Student: How does a nanobody grip a helical surface covered in charged and polar side chains, with only a few greasy ones among them? The target is a four-helix bundle copper-binding protein from Bacillaceae.

Target sequence: MEHVKGNAMELCFEAARFCEKTYAESLDTQNTKLIRYLRDCADLCYTCGKFCARDSEFMGALAKACADVCIKCADLCESVGTDIAKQCAEACRRCAEACRQAS

Starting nanobody: EVQLLESGGGEVQPGGSLRLSCAASGFTISDYYMSWYRQAPGKQREWVSTINNNGNTYYAESVKGRFTISRDNAKNTLYLQMSSLRAEDTAVYYCAAYDPNDPYGGPFDYWGQGTLVTVKP

The predicted pose of the binder on its target:
């Protein structure tokens, strides 16, 4: 069994979940840049997890894009400094590393 | 033309203090998320502290209680007051900025060139 793919799937769904939590925290902050990154990052991470789960032919290409967006999202979340945003940054960085290995 | 210019780095003994400055031109720092990052030799860049456009401050756990971020809006300058310095604080320190209300561009709009802080062993 491909342990790396299972790990990547779980990390992508975890990152998507934290992107949603950080999005909810951020609605009243008027940080529009962060809010837009969180929507795109959550969507990519959720889709990447789905492709991993069903062994999609296109998982490698999507994982490459997901890794790039996750790093950018993590950088921005880290600079926000709240507890939820820090957890989101950590989840996104772990997802990005797993995605690079799967691409 | 936008510039972020760090200064105030240098050599210091353990337990010492330094104040870093980041002079900004070409934009108003009070409208931006302003951050300090650092990068030690052979390590990845790490976030240190942020002051957001509302004036709220946040710190990495490793520097909390020892470092204070602040800004002087009249001088358009960001500061990092560092105290109780340790050998592991040795790094090149960078200031970085992004406009939270501008959806375009990368995650950070501007980076400085960096200033070296060396804490003697």
């Amino acid at each position: 069994m491909e342990h790396v793919k299972g790990n990547a799937m779980e990390l992508c769904f975890e990152a998507a979940r934290f992107c949603e939590k950080t999005y909810a925290e951020s609605l009243d902050t008027q940080n529009t840049k962060l809010i837009r990154y969180l929507r795109d990052c959550a969507d990519l991470c959720y889709t990447c997890g789905k492709f991993c789960a069903r062994d999609s032919e296109f998982m490698g290409a999507l994982a490459k894009a997901c890794a790039d967006v996750c790093i950018k999202c993590a950088d921005l979340c880290e600079s926000v400094g709240t507890d939820i945003a820090k957890q989101c940054a950590e989840a996104c960085r772990r997802c990005a590393e797993a995605c690079r290995q799967a691409s | 033309e936008v510039q972020l210019l760090e200064s105030g780095g240098g050599e210091v003994q353990p337990g010492g203090s330094l104040r870093l400055s980041c002079a900004a031109s070409g934009f108003t720092i009070s409208d931006y998320y302003m951050s300090w990052y650092r990068q030690a030799p052979g390590k990845q860049r790490e976030w240190v502290s942020t002051i957001n456009n509302n004036g709220n401050t946040y710190y990495a756990e490793s520097v909390k209680g020892r470092f204070t971020i602040s800004r002087d809006n009249a001088k358009n300058t960001l500061y990092l007051q560092m105290s109780s310095l340790r050998a592991e604080d040795t790094a090149v320190y960078y200031c970085a900025a992004y406009d939270p209300n501008d959806p375009y561009g990368g995650p950070f709009d501007y980076w400085g060139q960096g200033t070296l802080v060396t804490v003697k062993p």

Tutor: Polar groups that lose contact with water need new partners, so hydrogen bonding matters along with shape. The starting binder brings CDR3 against target Lys33, Tyr37 and Leu76, while CDR2 and the framework meet the stretch from Glu78 to Lys86. Every structure and every effect on binding here is computed, not measured. Numbering runs sequentially along each chain, with no antibody scheme. Swapped residues are always the binder's, and the partners they touch are the target's.

Student: Each mutant faces the incumbent, the best design so far. What does Gly105→Ser do?

Tutor: Gly105, in CDR3, hydrogen bonds to Tyr37 through its backbone. Predicted binding is much weaker, and no reliable pose emerges. The loop as it stands may accommodate a side chain here poorly.

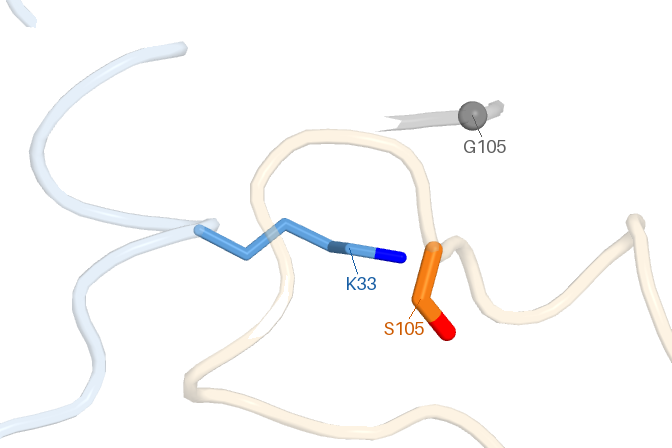
Gly105→Ser is laid onto the earlier pose near Lys33, with the old residue gray, the new orange and the target's blue. In every panel, a dashed line is a polar contact in that particular model; the text goes by what most predictions agree on, which may be fewer bonds.

Student: And Tyr98→Leu?

Tutor: Tyr98, also in CDR3, hydrogen bonds to Asn31 and rests against Lys33 and Leu76. Predicted affinity falls sharply. The binder's placement is uncertain, but a purely greasy side chain may suit these partly polar surroundings badly.

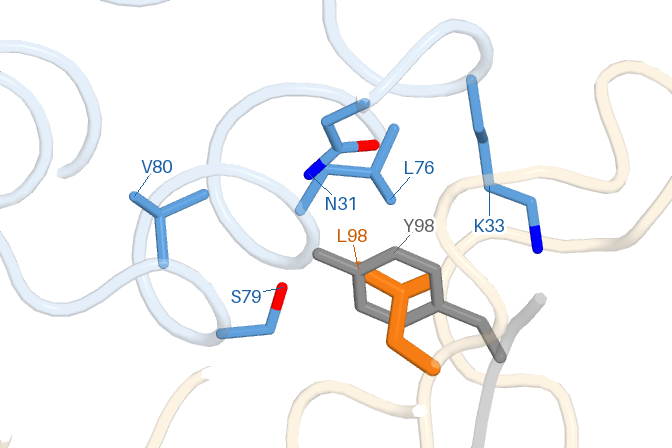
Tyr98→Leu is shown with target Asn31, Lys33 and Leu76.

Student: What about Tyr33→Leu/Pro107→Leu?

Tutor: The binder's Tyr33, in CDR1, touches Asn31, and Pro107 in CDR3 nestles among Tyr37, Lys72 and Leu76. The pair is predicted to be very harmful. With no dependable structure, neither swap can be singled out, though both remove a ring from the interface.

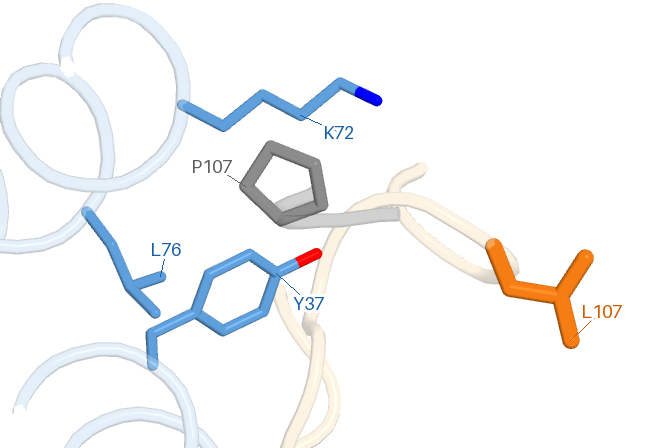
Pro107→Leu is overlaid on the earlier pose beside target Tyr37, Lys72 and Leu76.

Student: How does Gly105→Ser/Gly106→Pro fare?

Tutor: These glycines make backbone hydrogen bonds to Tyr37 and Lys33, respectively. Predicted binding is weaker. Both bonds survive and others appear, including from Ser105 to Lys33, while binder Tyr59 loses its backbone bond to Lys86. Proline's restricted backbone might cost more than the new bonds repay.

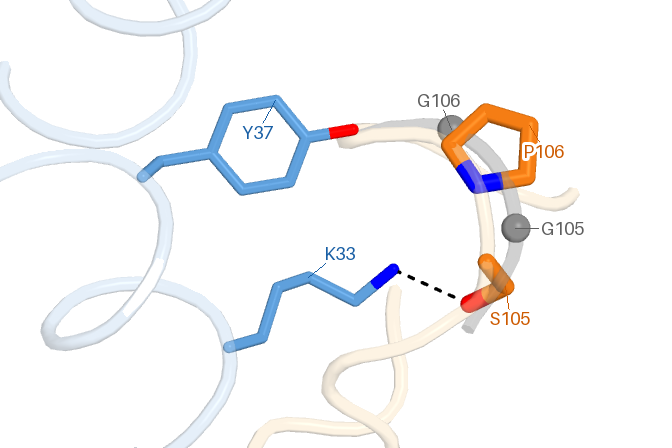
Gly105→Ser/Gly106→Pro appears with target Lys33 and Tyr37.

Student: What happens with Tyr98→Ser/Asp102→Asn?

Tutor: Tyr98 contacts Asn31, Lys33 and Leu76, whereas Asp102 in CDR3 only grazes Lys33. Predicted affinity rises, and this mutant becomes the incumbent. Ser98 hydrogen bonds to Lys33, as does the backbone of binder Pro107, which now also touches Asp75. Binder Gly105 loses its bond to Tyr37, and Asn102 stays peripheral. A small hydroxyl side chain may let the loop gather around the lysine, but the two swaps share the credit.

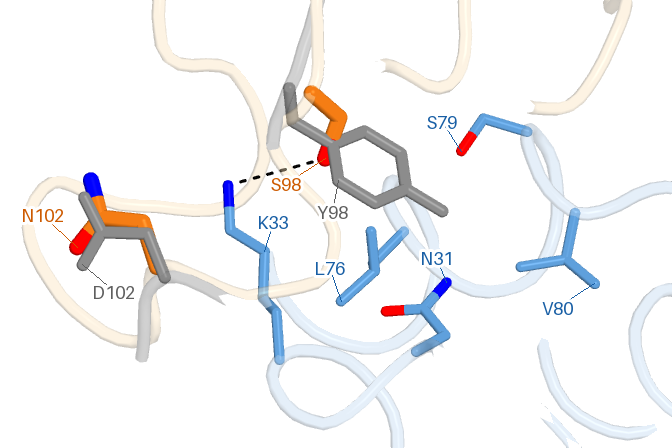
Tyr98→Ser/Asp102→Asn is shown with target Asn31, Lys33 and Leu76.

Student: And Tyr58→Trp/Pro107→Ala?

Tutor: Tyr58 in CDR2 lies against Gly81 and Thr82. Pro107 bonds to Lys33 and touches Tyr37, Lys72, Asp75 and Leu76. Predicted binding is far weaker, with no trustworthy pose. Added bulk at 58, lost packing at 107, or both could be responsible.

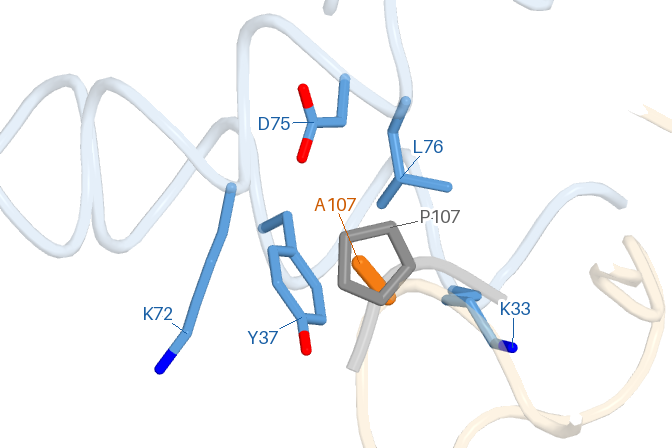
Pro107→Ala sits among target Lys33, Tyr37, Lys72, Asp75 and Leu76.

Student: What does Asn54→Thr/Gly105→Ser do?

Tutor: In the incumbent, neither Asn54 in CDR2 nor Gly105 keeps a consistent target contact. The pair is predicted to be helpful, and both swaps carry forward. Ser105 hydrogen bonds to Lys33, and so does the backbone of binder Asp99, while Thr54 finds no lasting partner. The same serine was very harmful to predicted binding in the starting design, so context matters. Perhaps the swaps at 98 and 102 make room for it, though Thr54 may contribute.

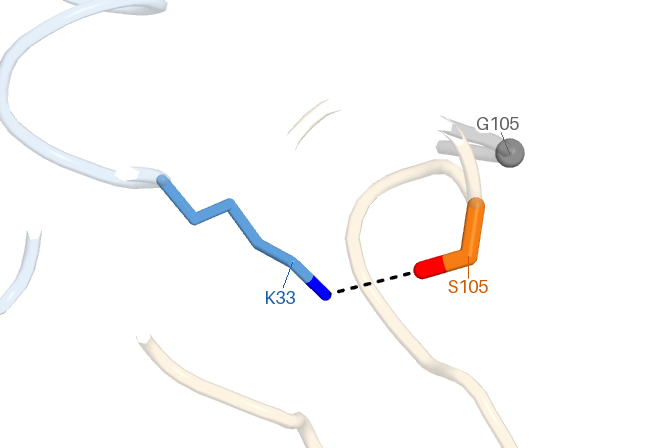
Gly105→Ser is shown beside target Lys33.

Student: What about Tyr59→Asp?

Tutor: Tyr59 in CDR2 only brushes Lys86 in this incumbent. Predicted affinity is essentially unchanged, so the incumbent stays. Aspartate also just skims the lysine and forms no salt bridge. An opposite charge in the neighbourhood is apparently not enough.

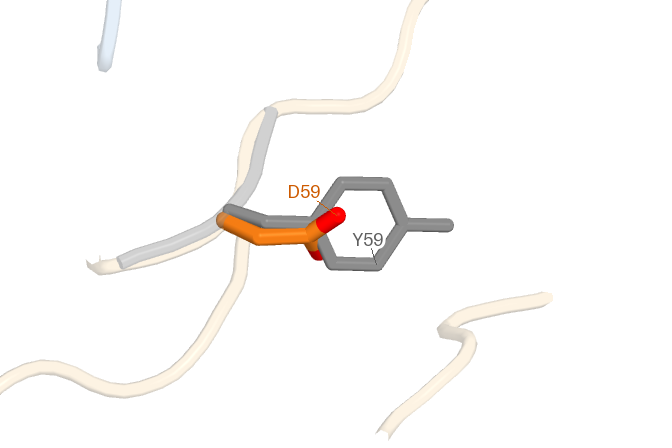
Tyr59→Asp is shown with no target residue near enough to draw.

Student: And Phe108→Leu?

Tutor: Phe108 in CDR3 leans on Ser79. Predicted binding is stronger, making this the incumbent. Leucine touches the same serine, so the contacts do not explain the gain. A smaller side chain may simply fit more comfortably.

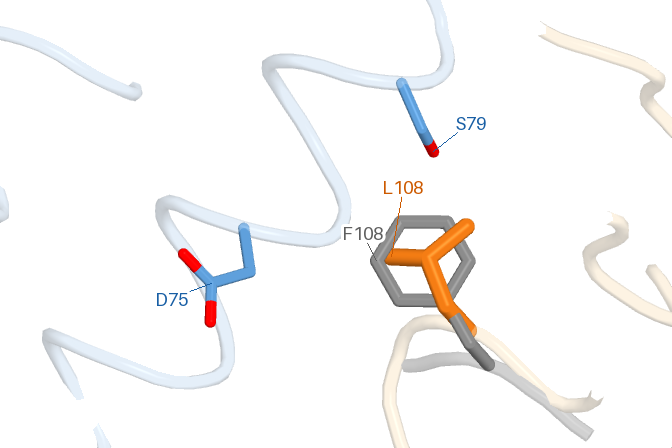
Phe108→Leu appears with target Asp75 and Ser79.

Student: How does Ser98→Arg/Pro103→Met fare?

Tutor: Ser98 hydrogen bonds to Lys33, and Pro103 in CDR3 rests on Arg36. Predicted affinity falls steeply. The binder docks differently, with Arg98 bonding to Gln30 and Met103 glancing off Leu27, Asp28 and Gln30. A long positive side chain plausibly clashes with Lys33 in the original arrangement, although losing the proline may matter too.

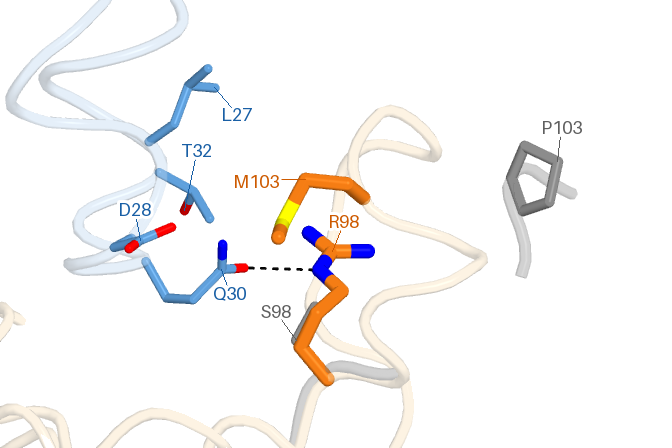
Ser98→Arg/Pro103→Met is shown near target Leu27, Asp28, Gln30 and Thr32, with the old binder laid onto the new pose.

Student: What happens with Pro100→Leu/Pro103→Asp?

Tutor: Pro100 in CDR3 touches Asn31 and pairs its backbone with those of Thr32 and Lys33, while Pro103 meets Arg36. This mutant is predicted to be harmful. Leu100 keeps most of those contacts, but Asp103 leaves Arg36 instead of forming a salt bridge. Binder Ser105 also lets go of Lys33, and binder Leu108 of Ser79. The prolines may help hold the loop's shape.

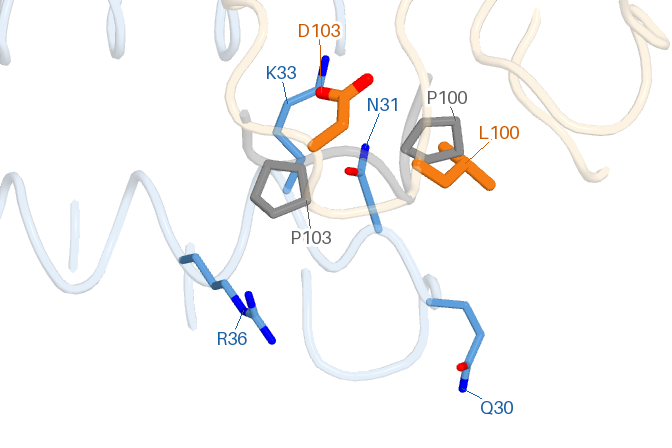
Pro100→Leu/Pro103→Asp appears with target Gln30, Asn31, Lys33 and Arg36.

Student: And Ser98→Tyr/Asn102→Asp, restoring the original residues?

Tutor: Ser98 bonds to Lys33, which Asn102 hardly reaches. Predicted binding is much weaker. Tyrosine regains its bond to Asn31, but the backbones of binder Asp99 and Pro107 lose Lys33, and binder Leu108 loses Ser79. This supports the idea that the large ring keeps the loop from closing around the lysine, though position 102 again changes alongside it.

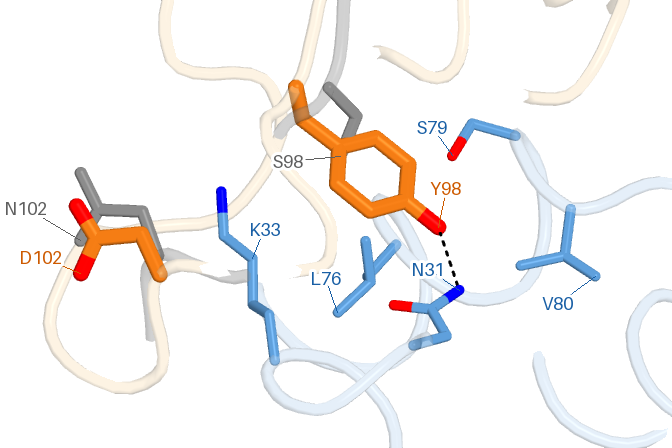
Ser98→Tyr/Asn102→Asp is shown with target Asn31, Lys33, Leu76 and Ser79.

Student: What about Asn101→Asp/Asp109→Phe?

Tutor: Both sit in CDR3, where Asn101 lightly touches Gln30 and Thr32, and Asp109 forms a salt bridge with Lys33. The combination is predicted to be very harmful, and the binder finds no convincing placement. Removing the lysine's charge partner is a likely cause, but that swap is not tested alone.

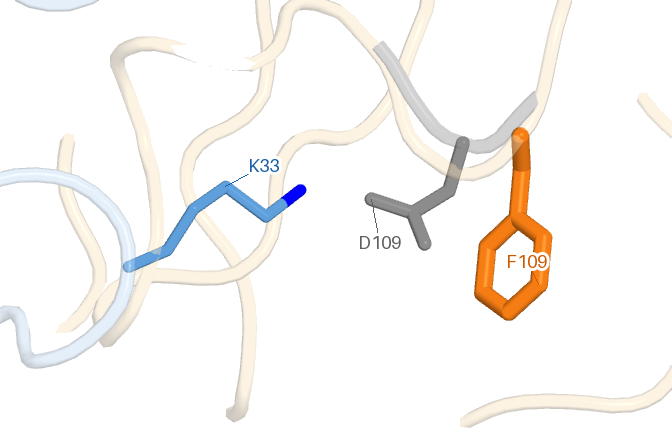
Asp109→Phe is overlaid on the earlier pose beside target Lys33.

Student: What does Pro107→Ala do by itself?

Tutor: Pro107 contacts Tyr37, Lys72, Asp75 and Leu76, with its backbone bonded to Lys33. Predicted affinity falls. Alanine keeps only Asp75 and Leu76, which suggests that the ring both fills space and aims the backbone carbonyl at Lys33.

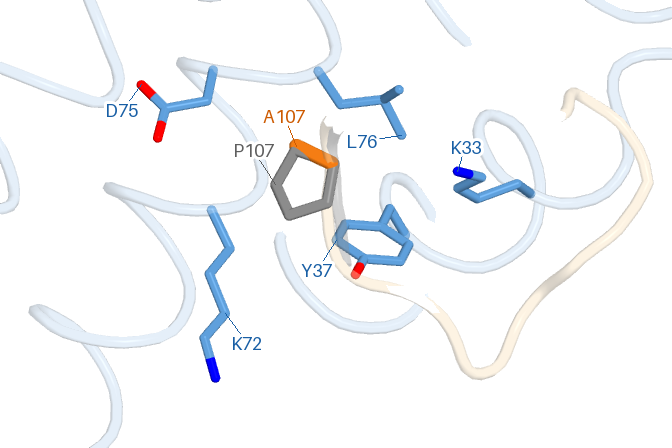
Pro107→Ala is shown with target Lys33, Tyr37, Lys72, Asp75 and Leu76.

Student: And Pro107→Phe?

Tutor: This replaces the same proline, lodged between Tyr37 and the helix bearing Leu76. Predicted binding is far weaker. Despite its size, phenylalanine also keeps just Asp75 and Leu76. Binder Tyr33 gains a bond to Asn31, but binder Leu108 loses Ser79. The spot seems to need proline's shape more than extra greasy surface.

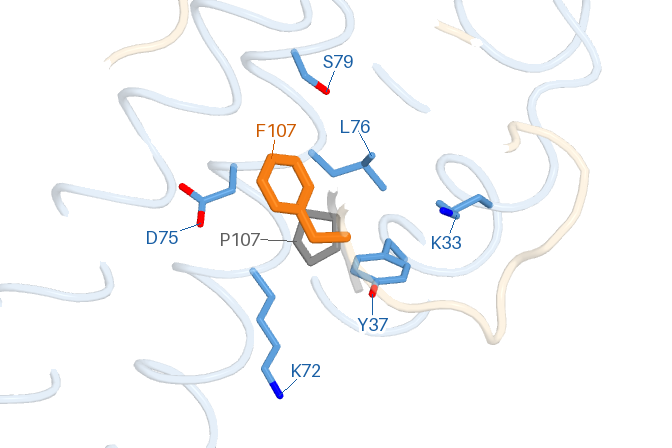
Pro107→Phe appears with target Lys33, Tyr37, Lys72, Asp75, Leu76 and Ser79.

Student: How does Thr50→Val/Asn101→Gln fare?

Tutor: Thr50 in CDR2 sits against Ser79 and hydrogen bonds to its backbone, while Asn101 skims Gln30 and Thr32. The pair is predicted to be harmful. Gln101 gains a bond to the backbone of Gln30, but Val50 makes only faint contact. Binder Pro107 loses Lys33, and binder Leu108 loses Ser79. Valine resembles threonine in shape but lacks its hydroxyl, so that missing group may account for the decline.

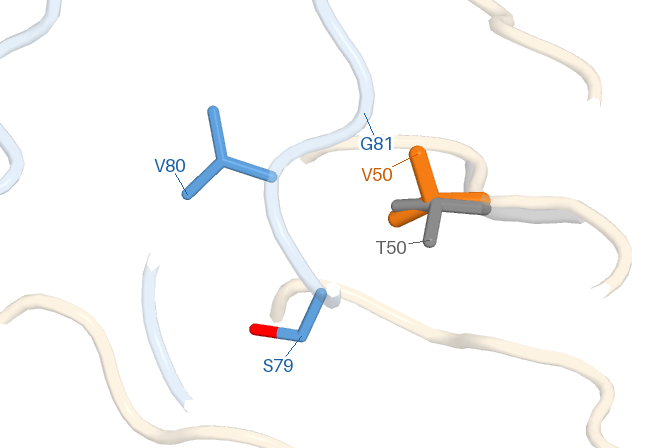
Thr50→Val is shown with target Ser79, Val80 and Gly81.

Student: What happens with Pro100→His/Pro107→Glu?

Tutor: Pro100 lies along Asn31, Thr32 and Lys33, and Pro107 occupies the patch around Tyr37, Asp75 and Leu76. Predicted affinity falls a long way, and no pose is credible. Losing both prolines may loosen the loop, and glutamate could be repelled by Asp75.

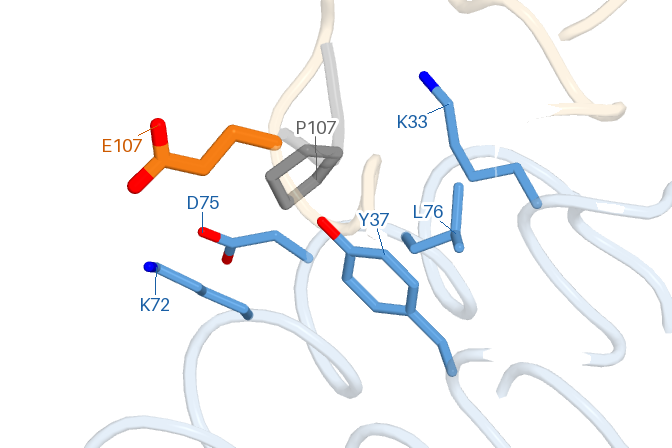
Pro107→Glu is laid onto the earlier pose among target Lys33, Tyr37, Lys72, Asp75 and Leu76.

Student: Which design is best overall?

Tutor: The one carrying Asn54→Thr/Tyr98→Ser/Asp102→Asn/Gly105→Ser/Phe108→Leu. Its predicted binding is much stronger than the starting design's, and its interface is modelled with confidence.

Final nanobody: EVQLLESGGGEVQPGGSLRLSCAASGFTISDYYMSWYRQAPGKQREWVSTINNTGNTYYAESVKGRFTISRDNAKNTLYLQMSSLRAEDTAVYYCAASDPNNPYSGPLDYWGQGTLVTVKP

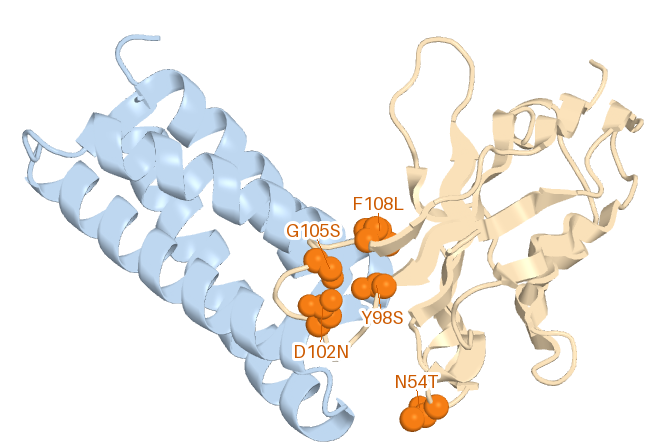
The whole final complex shows the target in pale blue, the binder in pale orange and the changed side chains as orange spheres.

Student: So what does this target want from a binder?

Tutor: The predictions favor a CDR3 that surrounds target Lys33 with oxygen atoms. The binder supplies a carboxylate from Asp109, small hydroxyls from Ser98 and Ser105, and backbone carbonyls at 99, 106 and 107. Ser105 is favored only in the company of Ser98, Asn102 and Thr54.

They also favor proline at binder position 107, against target Tyr37 and Leu76, and leucine over phenylalanine at 108. The binder's prolines at 100 and 103 and its Thr50 hydroxyl look worth keeping, though that evidence comes from paired swaps. Binder Tyr33, Trp47 and Tyr58 provide aromatic packing in the model, without being tested singly.

The predictions disfavor bulky residues at 98, replacing the loop's prolines, and removing the salt bridge. A new hydrogen bond or a nearby opposite charge is no guarantee of higher predicted affinity, especially when the loop gives up part of its hold on target Lys33.